# Editing a minibinder against a clostridial BclA domain

The target was a BclA C-terminal domain-containing protein from an unclassified Clostridium, possibly a single domain of the full protein.

Target sequence: MGPCTSNRPLAICTAPCNGGGNGGAGFTDYAYIYNLGEQEVEKGTDVKFSNNEILSGGITHTPGEEEIALAKAGVYYIEYYAYAQTPTQFGLYLDGNLISVSTVYSQGNSAAPIMGMAIVRIANPGDLTLRLIDTAGMSTTLMDDKPATSDIDSVTASIVIIRIAD

The starting design was a helical minibinder of 77 residues.

Starting sequence: QLSQLELALAMVQSALEAYREYLAGRVDDDTDEIFRRYMDRFFRENGIDPDSPDGRSVRDRFQRLFGQLRDLARRDR

Folding the sequences together gives this model.
Amino acid sequence: MGPCTSNRPLAICTAPCNGGGNGGAGFTDYAYIYNLGEQEVEKGTDVKFSNNEILSGGITHTPGEEEIALAKAGVYYIEYYAYAQTPTQFGLYLDGNLISVSTVYSQGNSAAPIMGMAIVRIANPGDLTLRLIDTAGMSTTLMDDKPATSDIDSVTASIVIIRIAD
Amino acid sequence: QLSQLELALAMVQSALEAYREYLAGRVDDDTDEIFRRYMDRFFRENGIDPDSPDGRSVRDRFQRLFGQLRDLARRDR
């Protein structure tokens, strides 16, 4: 089997794409992006991410913004986390369109974490967002549920993005 | 101690290796055996106690990831 070759949707390269600097051969396009501290998110709107820990390859993001730009088409592994005050449903959107129902996760308890993960085909470059699809009421709060004495804000939402194939 | 990103990169790399073996179509291997071998190796190489809360979380994530890759392979066959 040669390098990543396929004329079929959702085909996965049998060899990893060229790697970045995390211990050898592997991936070149990846990111870890997160939000520190509390954020109110209105139903039907996107989470803002306050910080970039790592941005590599064609993945870019401006701190404080909702949009994460994916400059390359390909197959992506995406994992996200949020800790919200109310029951929530989140999903991943590209240029304002839901990428797939496989990115949609729901959590029915108050003050509880939600995690989602999916492998998705991104056919065209675009802006990825994490959207609060639904919640009880008009909004939720991403909660920094830290001890009252702490000087350190906590991660209240995060996203890991890895481009795994062409 | 691995960061969230480093752990995700390592898991995805291992799952793609398992997927490559699955695509090779070996009659002697079933998907449960491929999963067990790559998961056991992942725990060993990353120093993760399989019975810890971290180990259970990693197993769940790896299992989901490998399953999604297998589903893609089945749709392509």
């Amino acid at each position: 089997m040669g390098p990543c070759t396929s004329n079929r949707p959702l085909a996965i390269c049998t060899a990893p794409c060229n790697g970045g600097g995390n211990g050898g051969a592997g991936f070149t396009d990846y990111a870890y992006i997160y939000n520190l501290g509390e954020q109110e998110v209105e139903k039907g709107t996107d989470v803002k991410f306050s910080n970039n820990e790592i941005l590599s390859g064609g993945i870019t993001h401006t701190p404080g913004e909702e949009e994460i730009a994916l400059a390359k088409a390909g197959v992506y592994y995406i994992e996200y986390y949020a800790y919200a005050q109310t029951p929530t449903q989140f999903g991943l959107y590209l240029d304002g369109n839901l990428i797939s129902v496989s990115t949609v996760y729901s959590q029915g308890n108050s003050a509880a974490p939600i995690m989602g993960m999916a492998i998705v085909r991104i056919a065209n470059p675009g802006d990825l967002t994490l959207r609060l699809i639904d919640t009880a009421g008009m909004s939720t709060t991403l909660m920094d549920d830290k001890p009252a004495t702490s000087d350190i804000d906590s991660v209240t939402a995060s996203i890991v993005i890895i481009r795994i194939a062409d | 101690q691995l960061s969230q990103l480093e752990l995700a990169l390592a898991m995805v790399q291992s799952a793609l290796e398992a997927y490559r073996e699955y695509l090779a179509g070996r009659v002697d291997d079933d998907t449960d055996e491929i999963f067990r071998r790559y998961m056991d190796r992942f725990f060993r190489e990353n120093g993760i106690d399989p019975d810890s809360p971290d180990g259970r979380s990693v197993r769940d994530r790896f299992q989901r990831l490998f399953g999604q890759l297998r589903d893609l392979a089945r749709r392509d066959r």

The site lay mostly on the target's strands. It offered aromatic side chains (Tyr30, Tyr32, Tyr77 and, from a loop, Phe27) and other nonpolar ones (Ile54, Met117, Ile119, Ile162), with Glu79 supplying a negative charge. The binder met this surface with helices 1 and 3. All structures and binding effects described here came from computation, not measurement.

## 1. R77Q

Arg77, the binder's last residue, had no lasting contact with the target. When it came to R77Q, predicted binding stayed about where it was. Gln77 made no lasting contact either, which probably explained why losing the charge mattered so little. The starting design remained the best design so far.

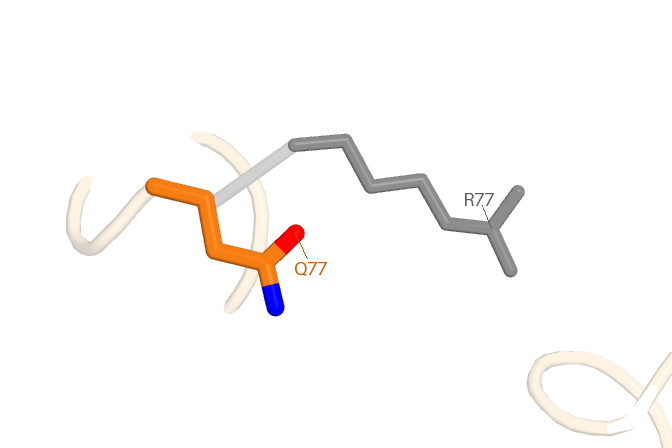
R77Q is shown with the old binder laid onto the new pose, the old side chain gray and the new one orange; target residues, blue in close-ups, are too distant to be drawn here. Only one of the repeated predictions is pictured each time, with dashes for its possible hydrogen bonds; some don't hold up in repeat predictions, and the text doesn't count them.

## 2. L5I, A8V and R20L

All three edits fell in helix 1. Leu5 had rested against the target's Tyr30, Tyr32 and Ile54, Ala8 had grazed Tyr77, Glu79, Val160 and Ile162, and Arg20 had just reached Thr14. For this variant, the predicted affinity declined, and the edits were dropped.

No reliable pose emerged. Isoleucine and valine branch close to the backbone and may have fitted poorly against the strands, but no edit could be blamed individually.

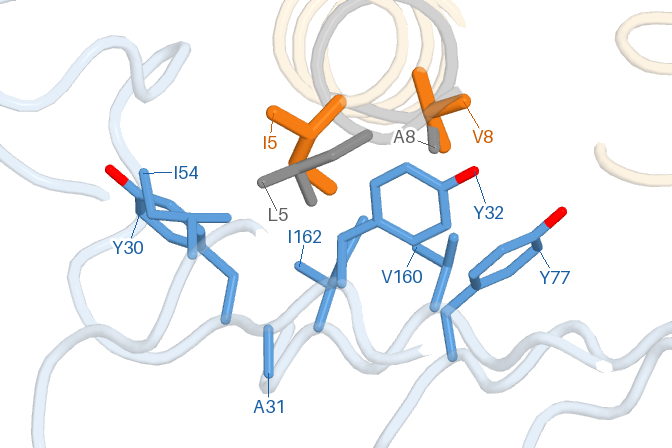
L5I and A8V are shown with the target's Tyr30, Ala31, Tyr32, Ile54, Tyr77, Val160 and Ile162.

## 3. L9F

The binder's Leu9, in helix 1, had nestled among the target's Phe27, Tyr30 and Ile162. The prediction was that L9F left binding essentially unchanged, so leucine stayed.

Phe9 kept all three partners and reached the target's Gly24, while the binder's Leu72 picked up Val75. The patch apparently had room for a ring, but extra contacts did not automatically make a better design.

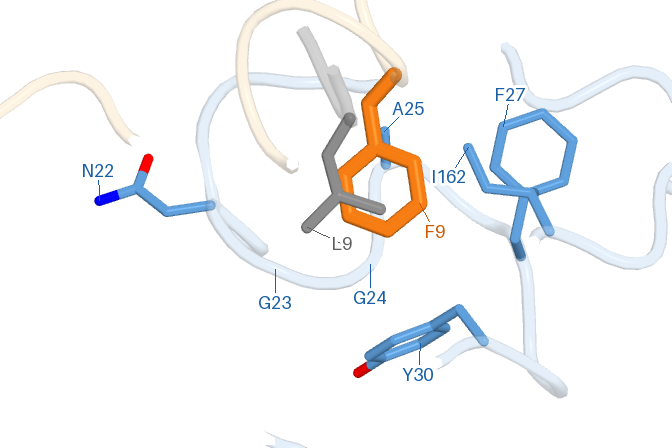
L9F is shown with nearby target residues, including Gly24, Phe27, Tyr30 and Ile162.

## 4. L9Y, R20K and R61I

This variant changed Leu9 in that same patch, Arg20 at the fringe near the target's Thr14, and Arg61 in helix 3. Arg61 had formed a salt bridge with the target's Glu79 and leaned on Met117. With these edits, modelled binding got worse, and none was kept.

The binder could not be placed with confidence. Isoleucine cannot form a salt bridge, and tyrosine brings a hydroxyl that is costly to bury, so either could have contributed.

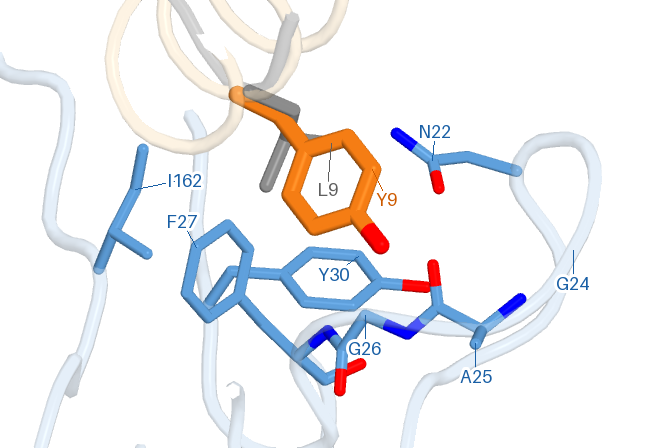
L9Y is laid onto the earlier design's pose, near target residues including Gly24, Phe27, Tyr30 and Ile162.

## 5. R61V

Here the binder's Arg61, the partner of the target's Glu79 and Met117, was changed alone. For the R61V variant, the computed affinity declined, and arginine was retained.

The pose was again uncertain. Valine is short and uncharged, so it probably left Glu79 without its countercharge. The similar isoleucine edit may have hurt the previous variant in the same way.

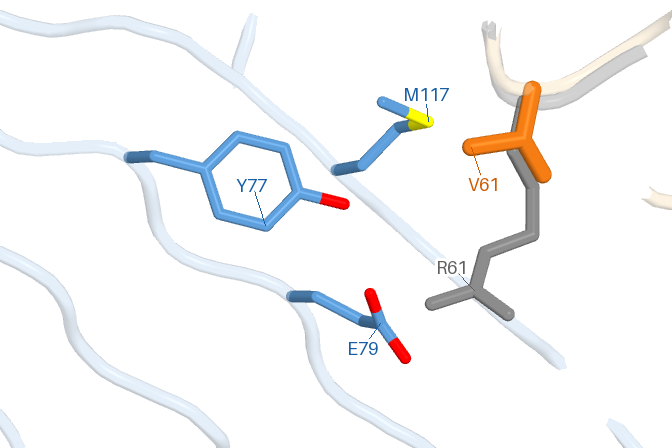
R61V is laid onto the earlier design's pose, beside the target's Tyr77, Glu79 and Met117.

## 6. Q4K

Gln4, near the start of helix 1, had hydrogen-bonded to the target's Tyr32 and Glu79 and lain against Tyr32 and Val160. Q4K was expected to leave binding much as it was, and it was not adopted.

Lys4 still touched Tyr32 and found a hydrogen bond to the target's Ser158, but formed no salt bridge with Glu79. Glutamine's particular hydrogen bonds therefore seemed replaceable.

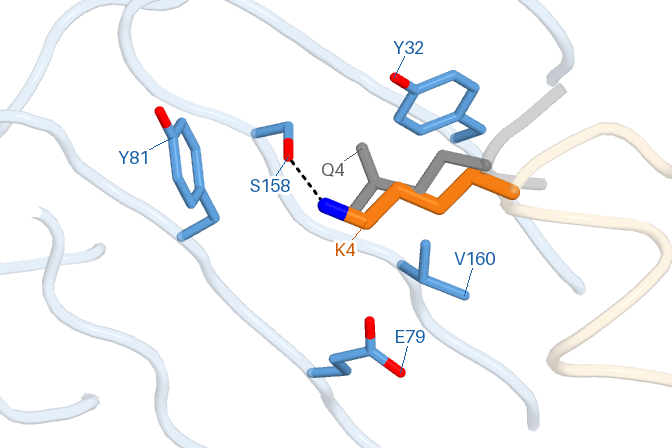
Q4K is shown with the target's Tyr32, Glu79, Tyr81, Ser158 and Val160.

## 7. R75F

The binder's Arg75, late in helix 3, had no persistent partner on the target. As for R75F, predicted binding stayed roughly level, and the starting design stood.

Phe75 found no partner either, although the binder's Leu9 gained a contact with the target's Gly24. A large nonpolar ring presumably offered little without a surface to cover.

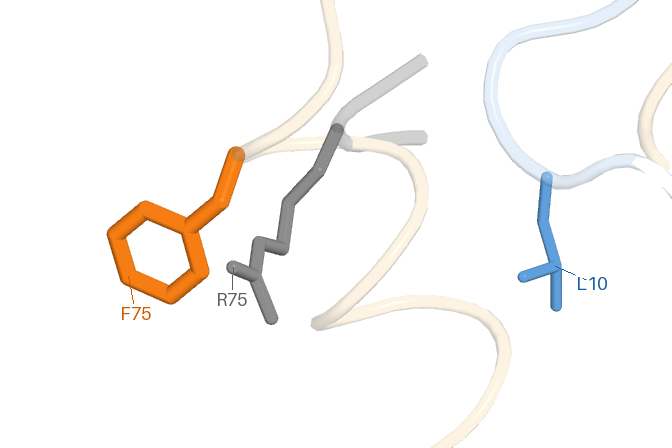
R75F is shown with the target's Leu10.

## 8. D76G

The neighboring Asp76 had only brushed the target's Pro9 and Leu10. For the D76G variant, the modelled affinity declined, and the edit was discarded.

There was no dependable pose, and such faint contacts hardly explained the loss. Glycine may have loosened the end of helix 3, or the negative charge may have mattered.

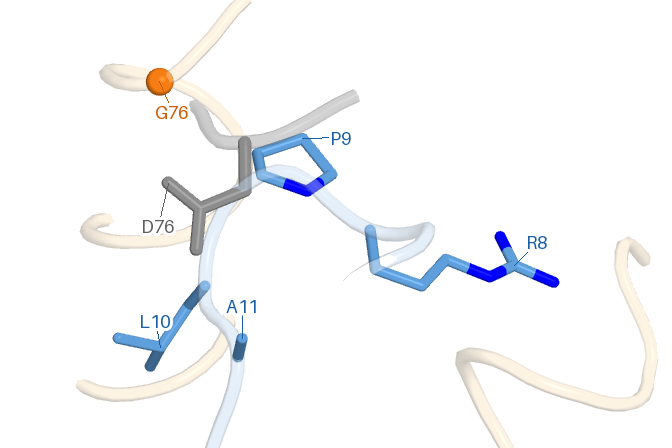
D76G is shown with the target's Arg8, Pro9, Leu10 and Ala11.

## 9. D28G, L65I and D76E

The binder's Asp28 had sat in a loop without a steady target contact. In helix 3, Leu65 had pressed against the target's Tyr77 and Ile119, and Asp76 had skimmed Pro9 and Leu10. The prediction was that these edits greatly strengthened binding, and the variant became the best design so far.

Glu76 lay against the target's Arg121 and formed a salt bridge with it, plausibly because glutamate reaches one carbon farther than aspartate. Ile65 touched Tyr77 and Met117, while Gly28 stayed out of contact. The binder's Gln68 gained packing and a backbone hydrogen bond with Met117, Leu72 gained Val75, and Arg61 lost its contact with Met117. Helix 3 seemed better seated, though the credit belonged to the three edits as a group.

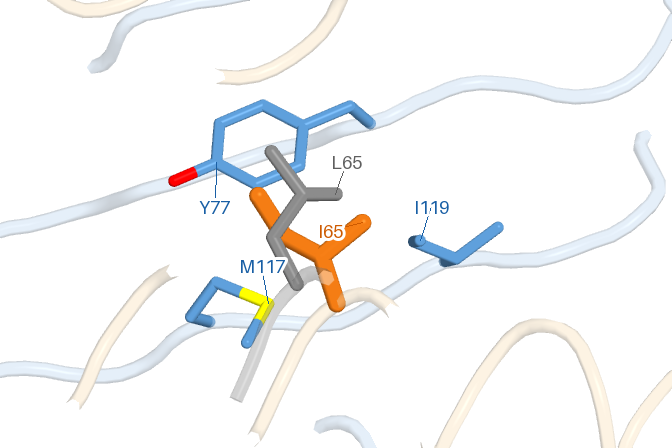
L65I is shown with the target's Tyr77, Met117 and Ile119.

## 10. A8Y, E17H and L72V

In helix 1 of this new design, Ala8 had lightly touched the target's Val160 and Ile162, and Glu17 had no regular partner. Leu72, in helix 3, had rested on Val75. When it came to these edits, predicted binding got far worse, and all were rejected.

No trustworthy pose was found. Tyrosine may have been too bulky for alanine's space, and valine too short to reach Val75, but the effects could not be separated.

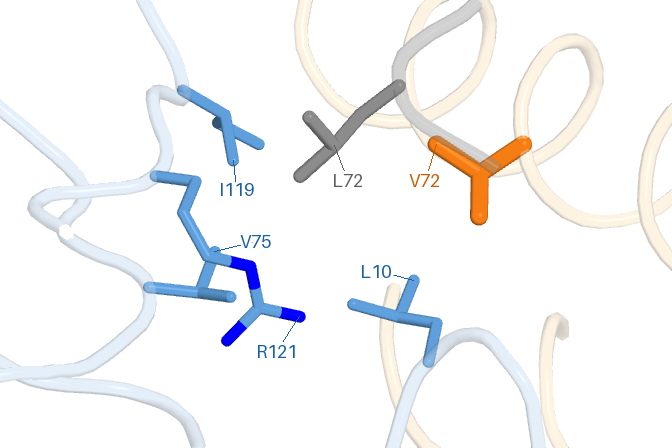
L72V is laid onto the earlier design's pose, with the target's Leu10, Val75, Ile119 and Arg121.

## 11. S14A

The binder's Ser14, in helix 1, had made no sustained target contact. For the S14A variant, the expected affinity held about steady, so serine stayed.

Ala14 was likewise unengaged. Elsewhere, the binder's Leu72 gained the target's Leu10, and Gln68 stopped packing against Met117. Alanine generally favors helices, but that brought no evident benefit here.

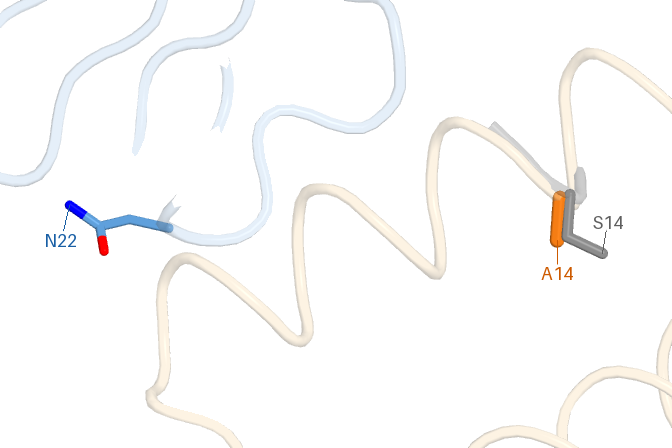
S14A is shown with the target's Asn22.

## 12. V12N

Val12, midway along helix 1, had sat against the target's Phe27 and Tyr77. V12N was predicted to strengthen binding, and it joined the best design so far.

Asn12 kept both partners and added the target's Ile164, while the binder's Glu76 lost its packing on Arg121 but kept the salt bridge. A polar residue was a surprising fit among these side chains, and no new hydrogen bond accounted for it. Asparagine's longer, flat-ended shape may simply have suited the space.

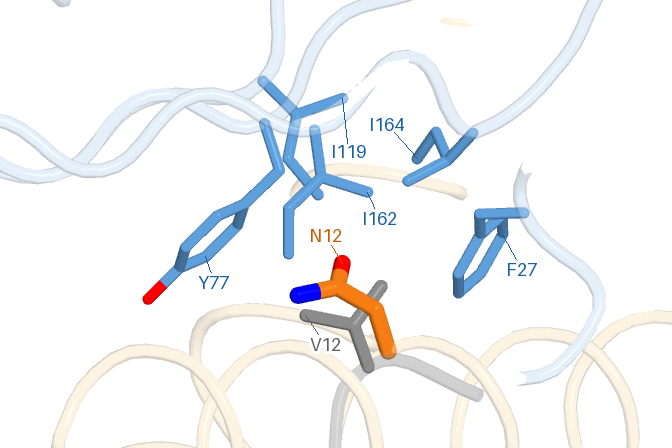
V12N is shown with the old binder laid onto the new pose, among the target's Phe27, Tyr77, Ile119, Ile162 and Ile164.

## 13. L9A, Q13E and L72W

The binder's Leu9 had contacted the target's Phe27, Tyr30 and Ile162, Gln13 had lain on Phe27, and Leu72 had met Val75. With these edits, computed binding got much worse, and none was carried forward.

The complex had no convincing pose. Alanine probably left the nonpolar patch underfilled, glutamate put a charge beside an aromatic ring, and tryptophan may have crowded Val75. Any combination could have been responsible.

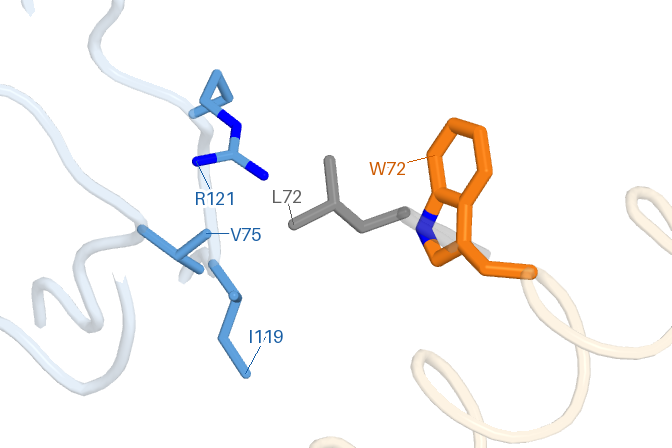
L72W is laid onto the earlier design's pose, with the target's Val75, Ile119 and Arg121.

## 14. Q4P

By now, the binder's Gln4 lay against the target's Tyr32 and Val160 and hydrogen-bonded to Glu79. For the Q4P variant, the predicted affinity improved, making it the best design so far.

The pose shifted, Pro4 touched only Tyr32, and the binder's Leu16 lost a contact with the target's Ile164. The contacts alone did not explain the gain. Proline is well tolerated in a helix's first turn and packs well on aromatic rings, so it may have steadied this end against Tyr32.

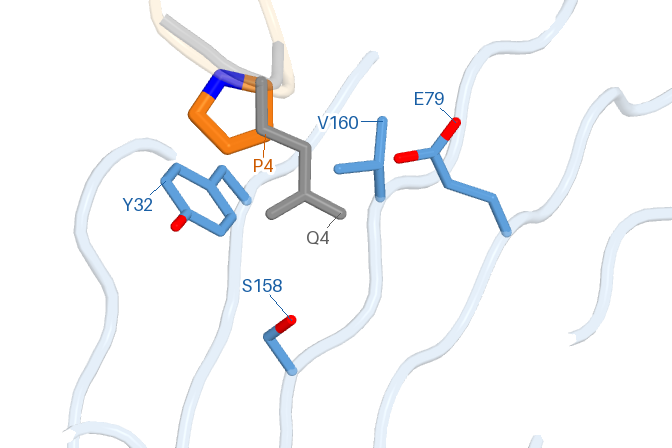
Q4P is shown with the target's Tyr32, Glu79, Ser158 and Val160.

## 15. R64N

The binder's Arg64, in helix 3, had hydrogen-bonded to the target's Tyr105 and stretched across Met117. The prediction was that R64N greatly weakened binding, so arginine stayed.

Asn64 held no steady contact, and the pose moved. Asparagine can form hydrogen bonds, but it was probably too short to reach Tyr105 or cover Met117.

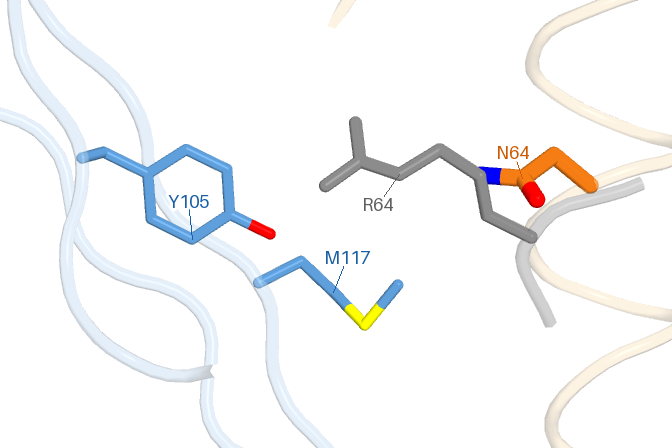
R64N is shown with the target's Tyr105 and Met117.

## The final design and what the target wanted

The best design overall was variant 14, carrying Q4P, V12N, D28G, L65I and D76E. It was predicted to bind far better than the starting design, with a confidently modelled interface.

Final sequence: QLSPLELALAMNQSALEAYREYLAGRVGDDTDEIFRRYMDRFFRENGIDPDSPDGRSVRDRFQRIFGQLRDLARRER

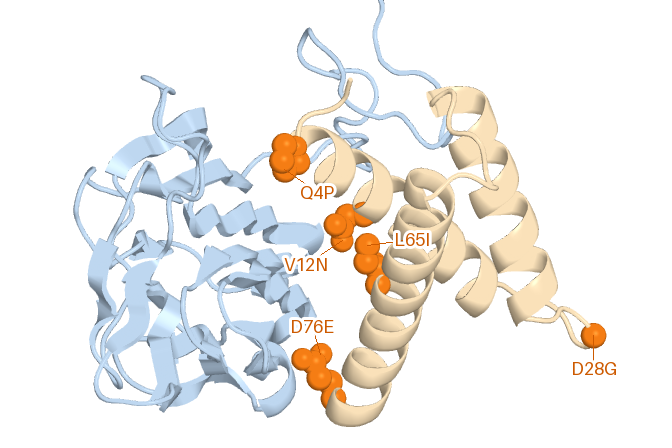
The whole final complex is shown with the target pale blue, the binder pale orange and the side chains that differ from the start as orange spheres.

Along binder helix 1, the predictions favored proline at position 4 against the target's Tyr32, and asparagine at 12 against Phe27, Tyr77 and Ile164. Leucines at 5, 9 and 16 covered the surface around Tyr30, Ile54, Ile162 and Phe27, with phenylalanine tolerated at 9.

Along helix 3, they favored long charged side chains: Arg61 for the target's Glu79, Arg64 for Tyr105 and Met117, and Glu76 for Arg121, although Glu76 was only tested alongside other edits. Between them, the binder's Ile65, Leu69 and Leu72 supplied nonpolar packing on Tyr77, Ile119 and Val75, and Gln68 hydrogen-bonded to the backbone of Ile119.

The predictions argued most clearly against short replacements for Arg61 or Arg64, and against glycine at 76. Enlarging Ala8, resizing Leu72 or shrinking Leu9 also looked risky, though only in combined edits. Single edits at the non-contacting binder positions 14, 75 and 77 offered no predicted advantage.